Target, a PAAR repeat-containing protein from the Burkholderia cepacia complex: MKRPICVGDATTHGGVVKTASSTFDLDGRKVALLHDVVSCPEHGDNPIMECGEGYSEGGRKWVVHRCRTRCGSQVIASSTGMKIA

Starting nanobody, numbered sequentially along the chain: DVQLVESGGGSVQAGGSLRLSCAASGKTSSLLAMGWFRQAPGKEREGVAAGYVFGTRRYYADSVKGRFTVSLDNAENTVYLQMNSLKPEDTALYYCAASDRPYGKLLDPTYYNYWGQGTQVTVSS

The two are predicted to dock like this:
């Protein structure tokens, strides 16, 4: 499965993931669910419109690396947890 | 389904070091956490060291902090336990464990749904 997205993760439009509605705490940051909100300097706050195929909570699936937002940005998972070669 | 295979156990004198390895195979893309547990004769299984596959934080039992290091290799689906400054009280059967569950405590054995057969570590004085 692709890396989960957490609150504070970046978007390709220079925004950040603002909300994370799950109860899953990955190293002190909650995992985002479908329709959680990102900021965008160009387009304002808007929801994440794609999700992964794996875990869900309350009928909303976990958001994963490169899921798209309404404004067309993609959420980018932190590189934390990977060893740099 | 996920299979876990431990290696690296053995006997060592107090103050010595061992490195345990655990390779995961099968449907490993669903795994969220991996870790090490141990059980000495007459004692309950206890968490030793663990971490989230996608996280950088590692979690340790107080009794092993500063002596043991857990590391995860996501590309190889392998978890390691480097054990330094070993003591006789570290003698136990060491189990590799993995979880595909989103909820639970990392050092709680009930969080884990995949287990290896265990590898014996014996520390003599």
């Amino acid at each position: 499965m692709k890396r989960p997205i957490c609150v504070g993760d970046a978007t390709t439009h220079g925004g950040v993931v603002k909300t994370a509605s799950s109860t899953f705490d990955l190293d002190g940051r909650k995992v985002a669910l479908l329709h959680d909100v990102v900021s965008c300097p160009e387009h304002g706050d808007n929801p994440i419109m794609e999700c992964g195929e794996g875990y869900s909570e309350g009928g909303r699936k976990w958001v994963v690396h490169r899921c798209r937002t309404r404004c067309g940005s993609q959420v980018i998972a932190s590189s934390t947890g990977m060893k740099i070669a | 389904d996920v299979q876990l295979v431990e290696s690296g156990g053995g006997s060592v004198q107090a103050g010595g070091s061992l490195r345990l390895s655990c390779a995961a195979s099968g449907k490993t893309s669903s795994l969220l956490a991996m870790g090490w547990f141990r059980q000495a004769p007459g004692k309950e299984r206890e968490g030793v060291a663990a971490g989230y596959v996608f996280g950088t934080r590692r979690y340790y039992a107080d009794s092993v902090k500063g002596r043991f290091t857990v590391s995860l290799d996501n590309a190889e689906n392998t978890v390691y336990l480097q054990m330094n400054s070993l003591k006789p009280e570290d003698t136990a059967l060491y189990y590799c464990a993995a979880s595909d569950r989103p909820y639970g405590k990392l050092l709680d054995p009930t969080y884990y749904n995949y287990w290896g057969q265990g590898t014996q570590v014996t520390v003599s004085s």

The site is made of target loops. The nanobody's CDR1 lies against target M1, Y55 and W62. CDR2 meets target M1 through P4, F24, L26, D27, T80 and G81, while CDR3 reaches target T23, F24, Y55, E57 and W62. All structures and outcomes here are model predictions, untested by experiment. Substitutions are always in the nanobody, and the starting sequence is the first lead.

## Mutant 1: L31→N

L31, in CDR1, has no steady contact with the target. Replacing it with asparagine is predicted to be strongly deleterious, and no reliable pose emerges. Direct contacts do not explain the loss.

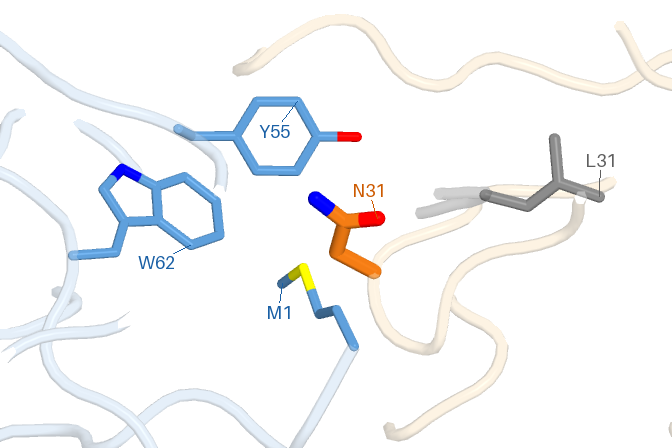
L31→N laid onto the earlier pose near target M1, Y55 and W62, with the old side chain gray, the new one orange and target residues blue. Here and below, any dashes link polar atoms that lie close in one sampled model; only those that persist from model to model count as bonds in the text.

## Mutant 2: S30→N

S30, in CDR1, hydrogen-bonds through its backbone to target Y55. The substitution is predicted to be neutral. N30 keeps the bond, as expected of a contact that needs no particular side chain.

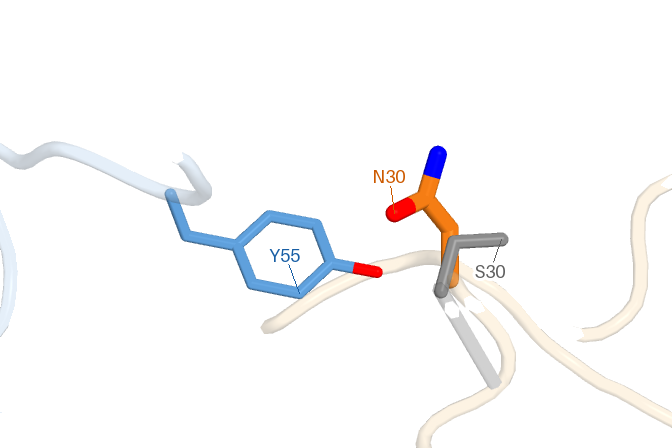
S30→N beside target Y55.

## Mutant 3: Y59→N and Y103→R

Y59, in CDR2, only grazes target D27. Y103, in CDR3, rests on target T23 and F24 and hydrogen-bonds to E57. The modelled interface deteriorates sharply, leaving no dependable pose. Two aromatic rings go at once, so neither substitution can be singled out.

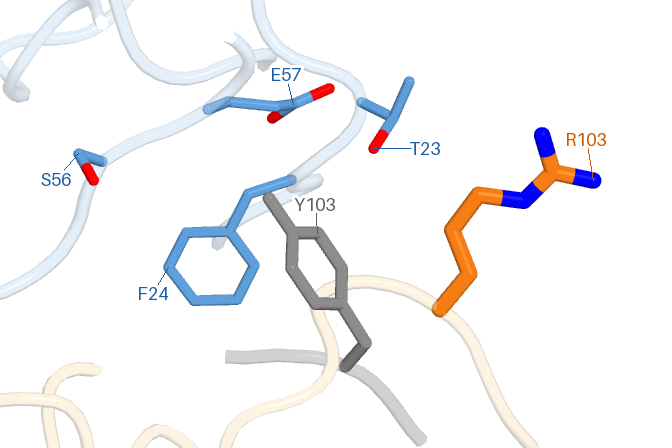
Y103→R near target T23, F24, S56 and E57.

## Mutant 4: V53→A

V53, in CDR2, makes no consistent target contact. The mutant ranks lower and cannot be placed with confidence. Valine's branched side chain may support the loop's shape in a way alanine cannot.

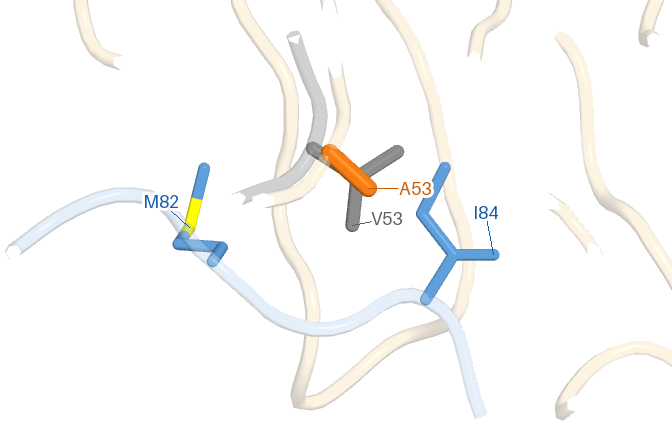
V53→A near target M82 and I84.

## Mutant 5: T56→A and Y103→N

T56, in CDR2, lies against target T80 and G81, with a backbone hydrogen bond to D27. Y103 contacts target T23, F24 and E57. This pair comes out ahead in the prediction and becomes the current lead.

The pose shifts. A56 keeps only the D27 bond, N103 hydrogen-bonds to the target's T23 backbone, and nanobody F54 gains target W62. Nanobody S29 loses its bond to target M1, and S30 and D100 lose theirs to target Y55. Smaller side chains may let the loops settle differently, though the credit cannot be divided.

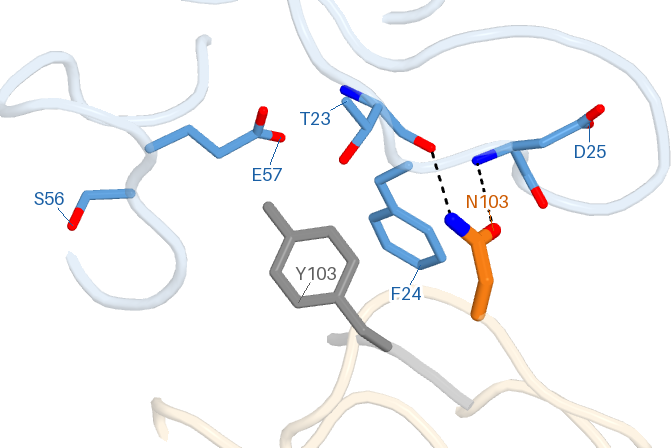
Y103→N near target T23, F24, D25, S56 and E57.

## Mutant 6: Y52→I and F54→I

In CDR2, Y52 sits on target F24 and L26, while F54 contacts target M1 through P4 and W62. The mutant ranks far lower, with no credible pose. Isoleucine is hydrophobic but probably cannot cover the same surface as a flat ring at one or both positions.

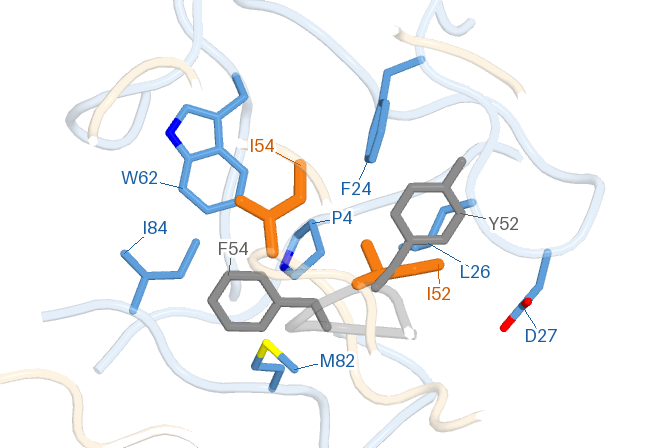
F54→I and Y52→I amid target P4, F24, L26, W62 and M82.

## Mutant 7: G55→S and Y59→F

Nanobody G55, in CDR2, skims target L26, D27, G81 and M82. In the current lead, Y59 hydrogen-bonds to target D27. The pair is predicted to be highly deleterious, and the pose becomes uncertain. Serine may crowd a tight turn, and phenylalanine lacks the hydroxyl for hydrogen bonding; either could matter.

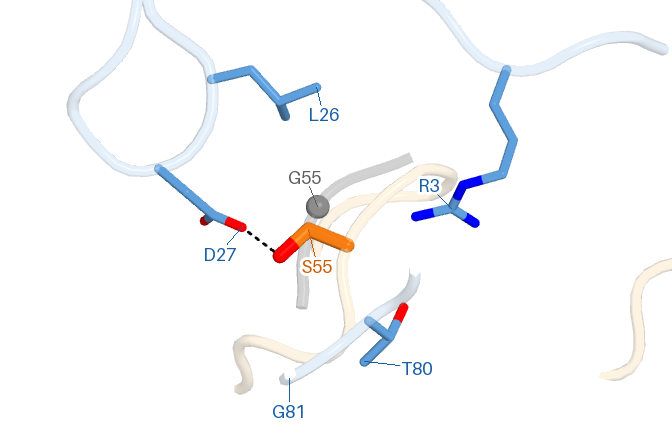
G55→S near target R3, L26, D27, T80 and G81.

## Mutant 8: Y52→R, Y59→D and N103→Q

Y52 covers target F24 and L26, Y59 bonds to target D27, and N103 to the target's T23 backbone. The mutant falls far behind in the prediction and has no settled pose. Possible causes include a charge on a hydrophobic patch, an acid facing another acid, and an amide that reaches too far.

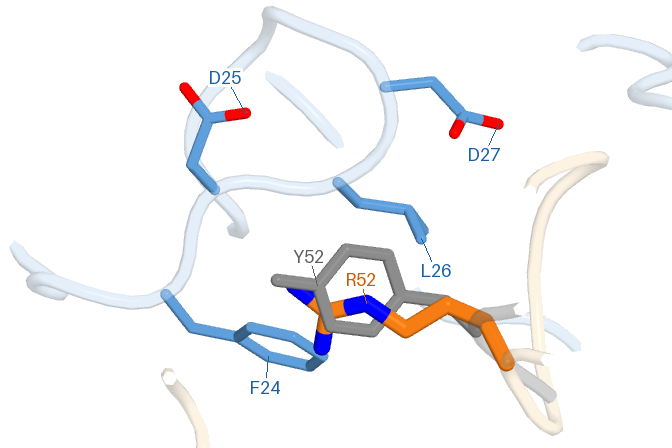
Y52→R beside target F24, D25, L26 and D27.

## Mutant 9: Y52→L, F54→W and A56→S

Y52 and F54 pack against target F24, L26, W62 and the N-terminal residues, while A56's backbone bonds to target D27. The modelled interface deteriorates severely, yielding no trustworthy pose. Leucine may cover too little or tryptophan need too much room, but the three effects are inseparable.

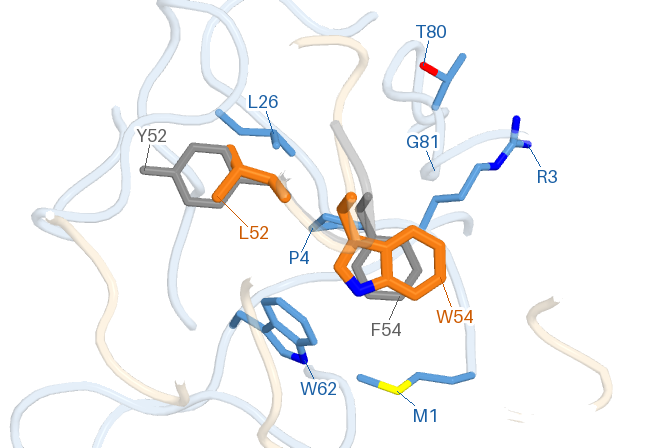
F54→W and Y52→L near target M1, R3, P4, L26 and W62.

## Mutant 10: R58→L and K105→R

R58, in CDR2, leans on target M82, whereas K105, in CDR3, has no stable target contact. The mutant ranks higher and takes over as the current lead.

L58 stays on M82, R105 still has no steady partner, and nanobody F54 gains a backbone-to-backbone hydrogen bond with target G81. Leucine plausibly suits the nonpolar methionine better than arginine does, although R105 could contribute indirectly.

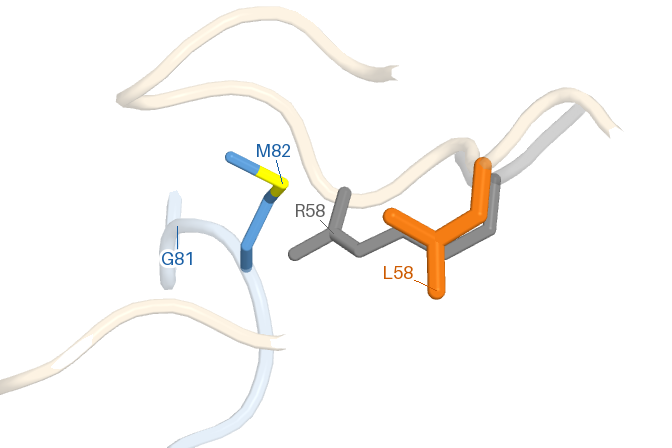
R58→L beside target G81 and M82.

## Mutant 11: Y111→F

Y111, in CDR3, makes no lasting contact with the target. Removing its hydroxyl is predicted to be beneficial, and F111 is carried forward. It also stays off the interface, but framework V70 now touches target M82. The effect is presumably indirect, perhaps through how CDR3 folds against the nanobody.

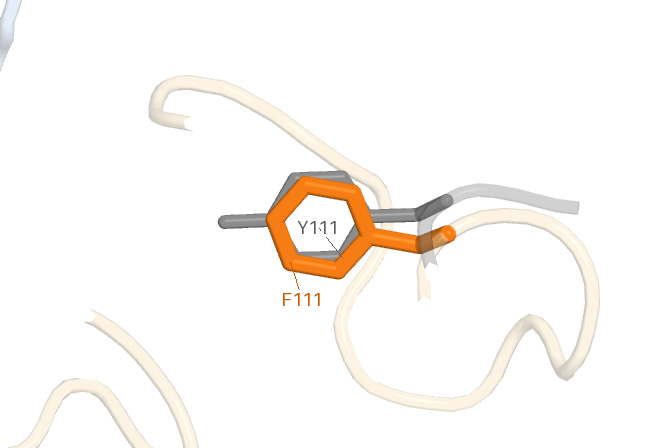
Y111→F, with no target residue close enough to draw.

## Mutant 12: V53→I and P102→I

V53 now shares a backbone-to-backbone hydrogen bond with target M82. P102, in CDR3, rests on target F24 and Y55. The mutant ranks level with the current lead, which stays.

Both isoleucines preserve these contacts, while framework S71 gains target A85 and V70 loses target M82. Similar nonpolar side chains seem to do the same job.

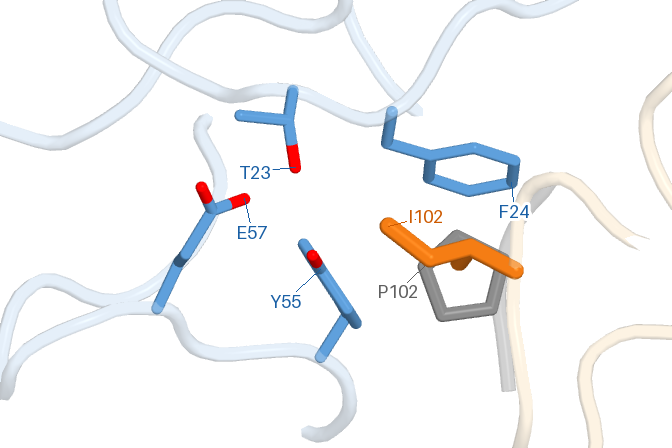
P102→I near target T23, F24, Y55 and E57.

## Mutant 13: R57→P

R57, in CDR2, makes a backbone hydrogen bond to target D27. With proline, the mutant comes out behind in the prediction.

P57 merely rests against D27, and the pose moves. Nanobody V53 gains target M1 but loses its bond to M82. F54 gains target F24 and L26 but loses K2 and the G81 bond. Proline has no backbone NH to donate, which likely unseats the loop, and the new packing apparently fails to compensate.

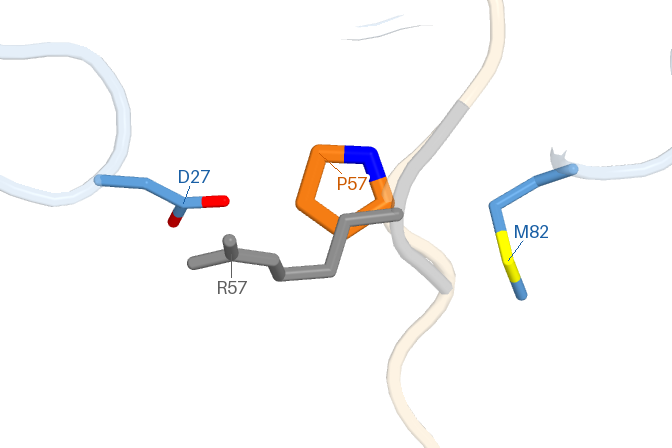
R57→P near target D27 and M82, with the old nanobody laid onto the new pose.

## Mutant 14: F54→A, G55→Y and A56→P

These CDR2 residues make backbone hydrogen bonds to target G81, M82 and D27, respectively, and F54 also contacts target M1 through P4 and W62. The mutant ranks much lower, without a convincing pose. Losing a ring, enlarging a glycine and removing a backbone NH could each disrupt this turn.

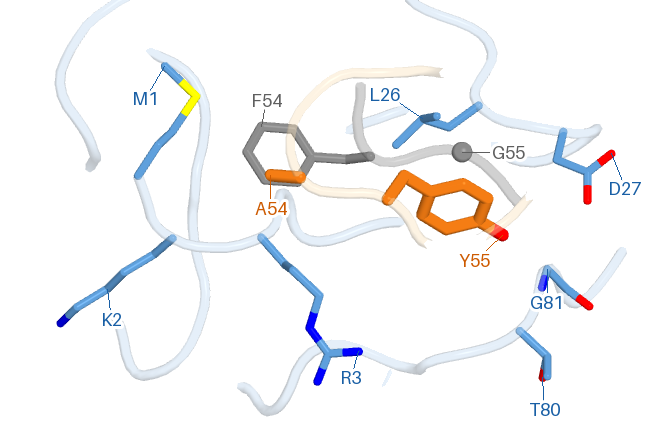
F54→A and G55→Y near target M1, K2, R3, D27 and G81.

## Mutant 15: P102→I

P102, lying on target F24 and Y55, is now replaced alone. The predicted effect is neutral, so the current lead stands. I102 keeps both partners, while framework V70 again loses target M82. Proline's rigid ring appears dispensable here.

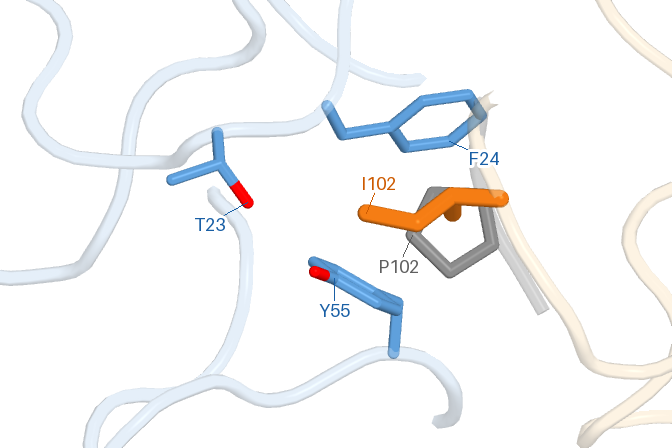
P102→I beside target T23, F24 and Y55.

## Mutant 16: L31→N, P102→I and Y112→W

Neither L31 in CDR1 nor Y112 in CDR3 touches the target consistently, while P102 contacts target F24 and Y55. The modelled interface improves, and all three substitutions enter the current lead.

I102 retains the same partners, and N31 and W112 acquire none, so contacts do not explain the gain. P102→I was neutral alone, which points to the other substitutions or to the combination. L31→N was strongly deleterious in the starting nanobody, so its predicted effect seems to depend on context.

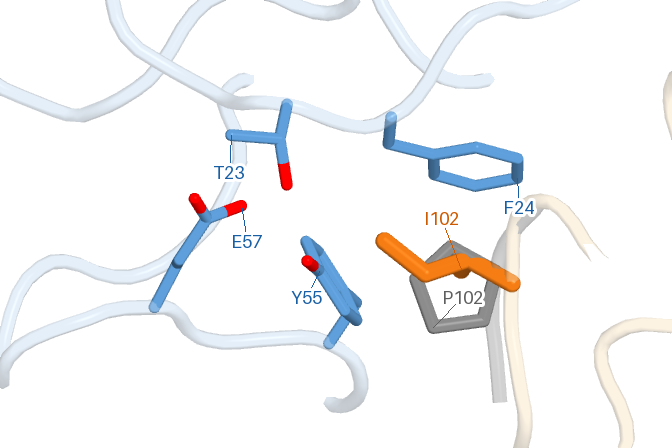
P102→I near target T23, F24, Y55 and E57.

## Mutant 17: I102→V

I102 sits against target F24 and Y55. Shortening it to valine leaves the ranking essentially unchanged, and isoleucine is kept. V102 reaches both rings, suggesting that a modest nonpolar side chain is enough.

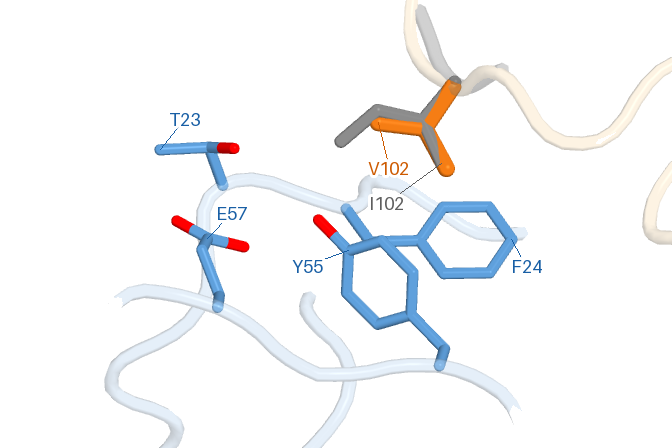
I102→V near target T23, F24, Y55 and E57.

## What the predictions favor

The best design is mutant 16, carrying L31→N, T56→A, R58→L, P102→I, Y103→N, K105→R, Y111→F and Y112→W. It ranks far above the start, although its predicted interface is only moderately confident.

Final nanobody: DVQLVESGGGSVQAGGSLRLSCAASGKTSSNLAMGWFRQAPGKEREGVAAGYVFGARLYYADSVKGRFTVSLDNAENTVYLQMNSLKPEDTALYYCAASDRINGRLLDPTFWNYWGQGTQVTVSS

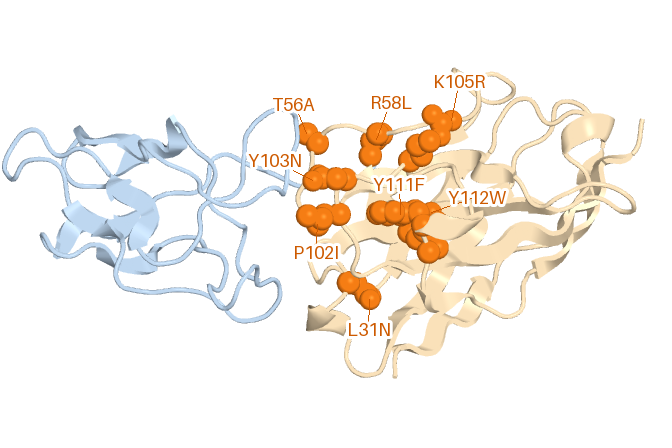
The final complex, with the target pale blue, the nanobody pale orange and side chains that differ from the start as orange spheres.

CDR2 carries most of the modelled interface. The predictions favor nanobody Y52 on target F24 and L26, and F54 against target M1 through P4 and W62. The backbone matters too: nanobody V53 and G55 bond to target M82, F54 to G81, and A56 and R57 to D27. This turn fares well with valine or isoleucine at 53, glycine at 55 and alanine at 56.

Around it, nonpolar side chains suit the target's hydrophobic surfaces. Nanobody L58 and framework L72 meet target M82, L32 meets target Y55 and W62, and proline, isoleucine or valine at 102 meets target F24 and Y55. Framework S71 and D73 lie against target I84. At nanobody 103, the lead uses a compact polar asparagine that bonds to the backbone of target T23 and D25.

The predictions argue against proline at nanobody 57 and alanine at 53. Every mutant replacing Y52, F54, G55 or Y59 also ranks far lower, though each carries several substitutions, so no one position is proven essential. Finally, residues away from the interface deserve attention, as the predicted gain from Y111→F shows.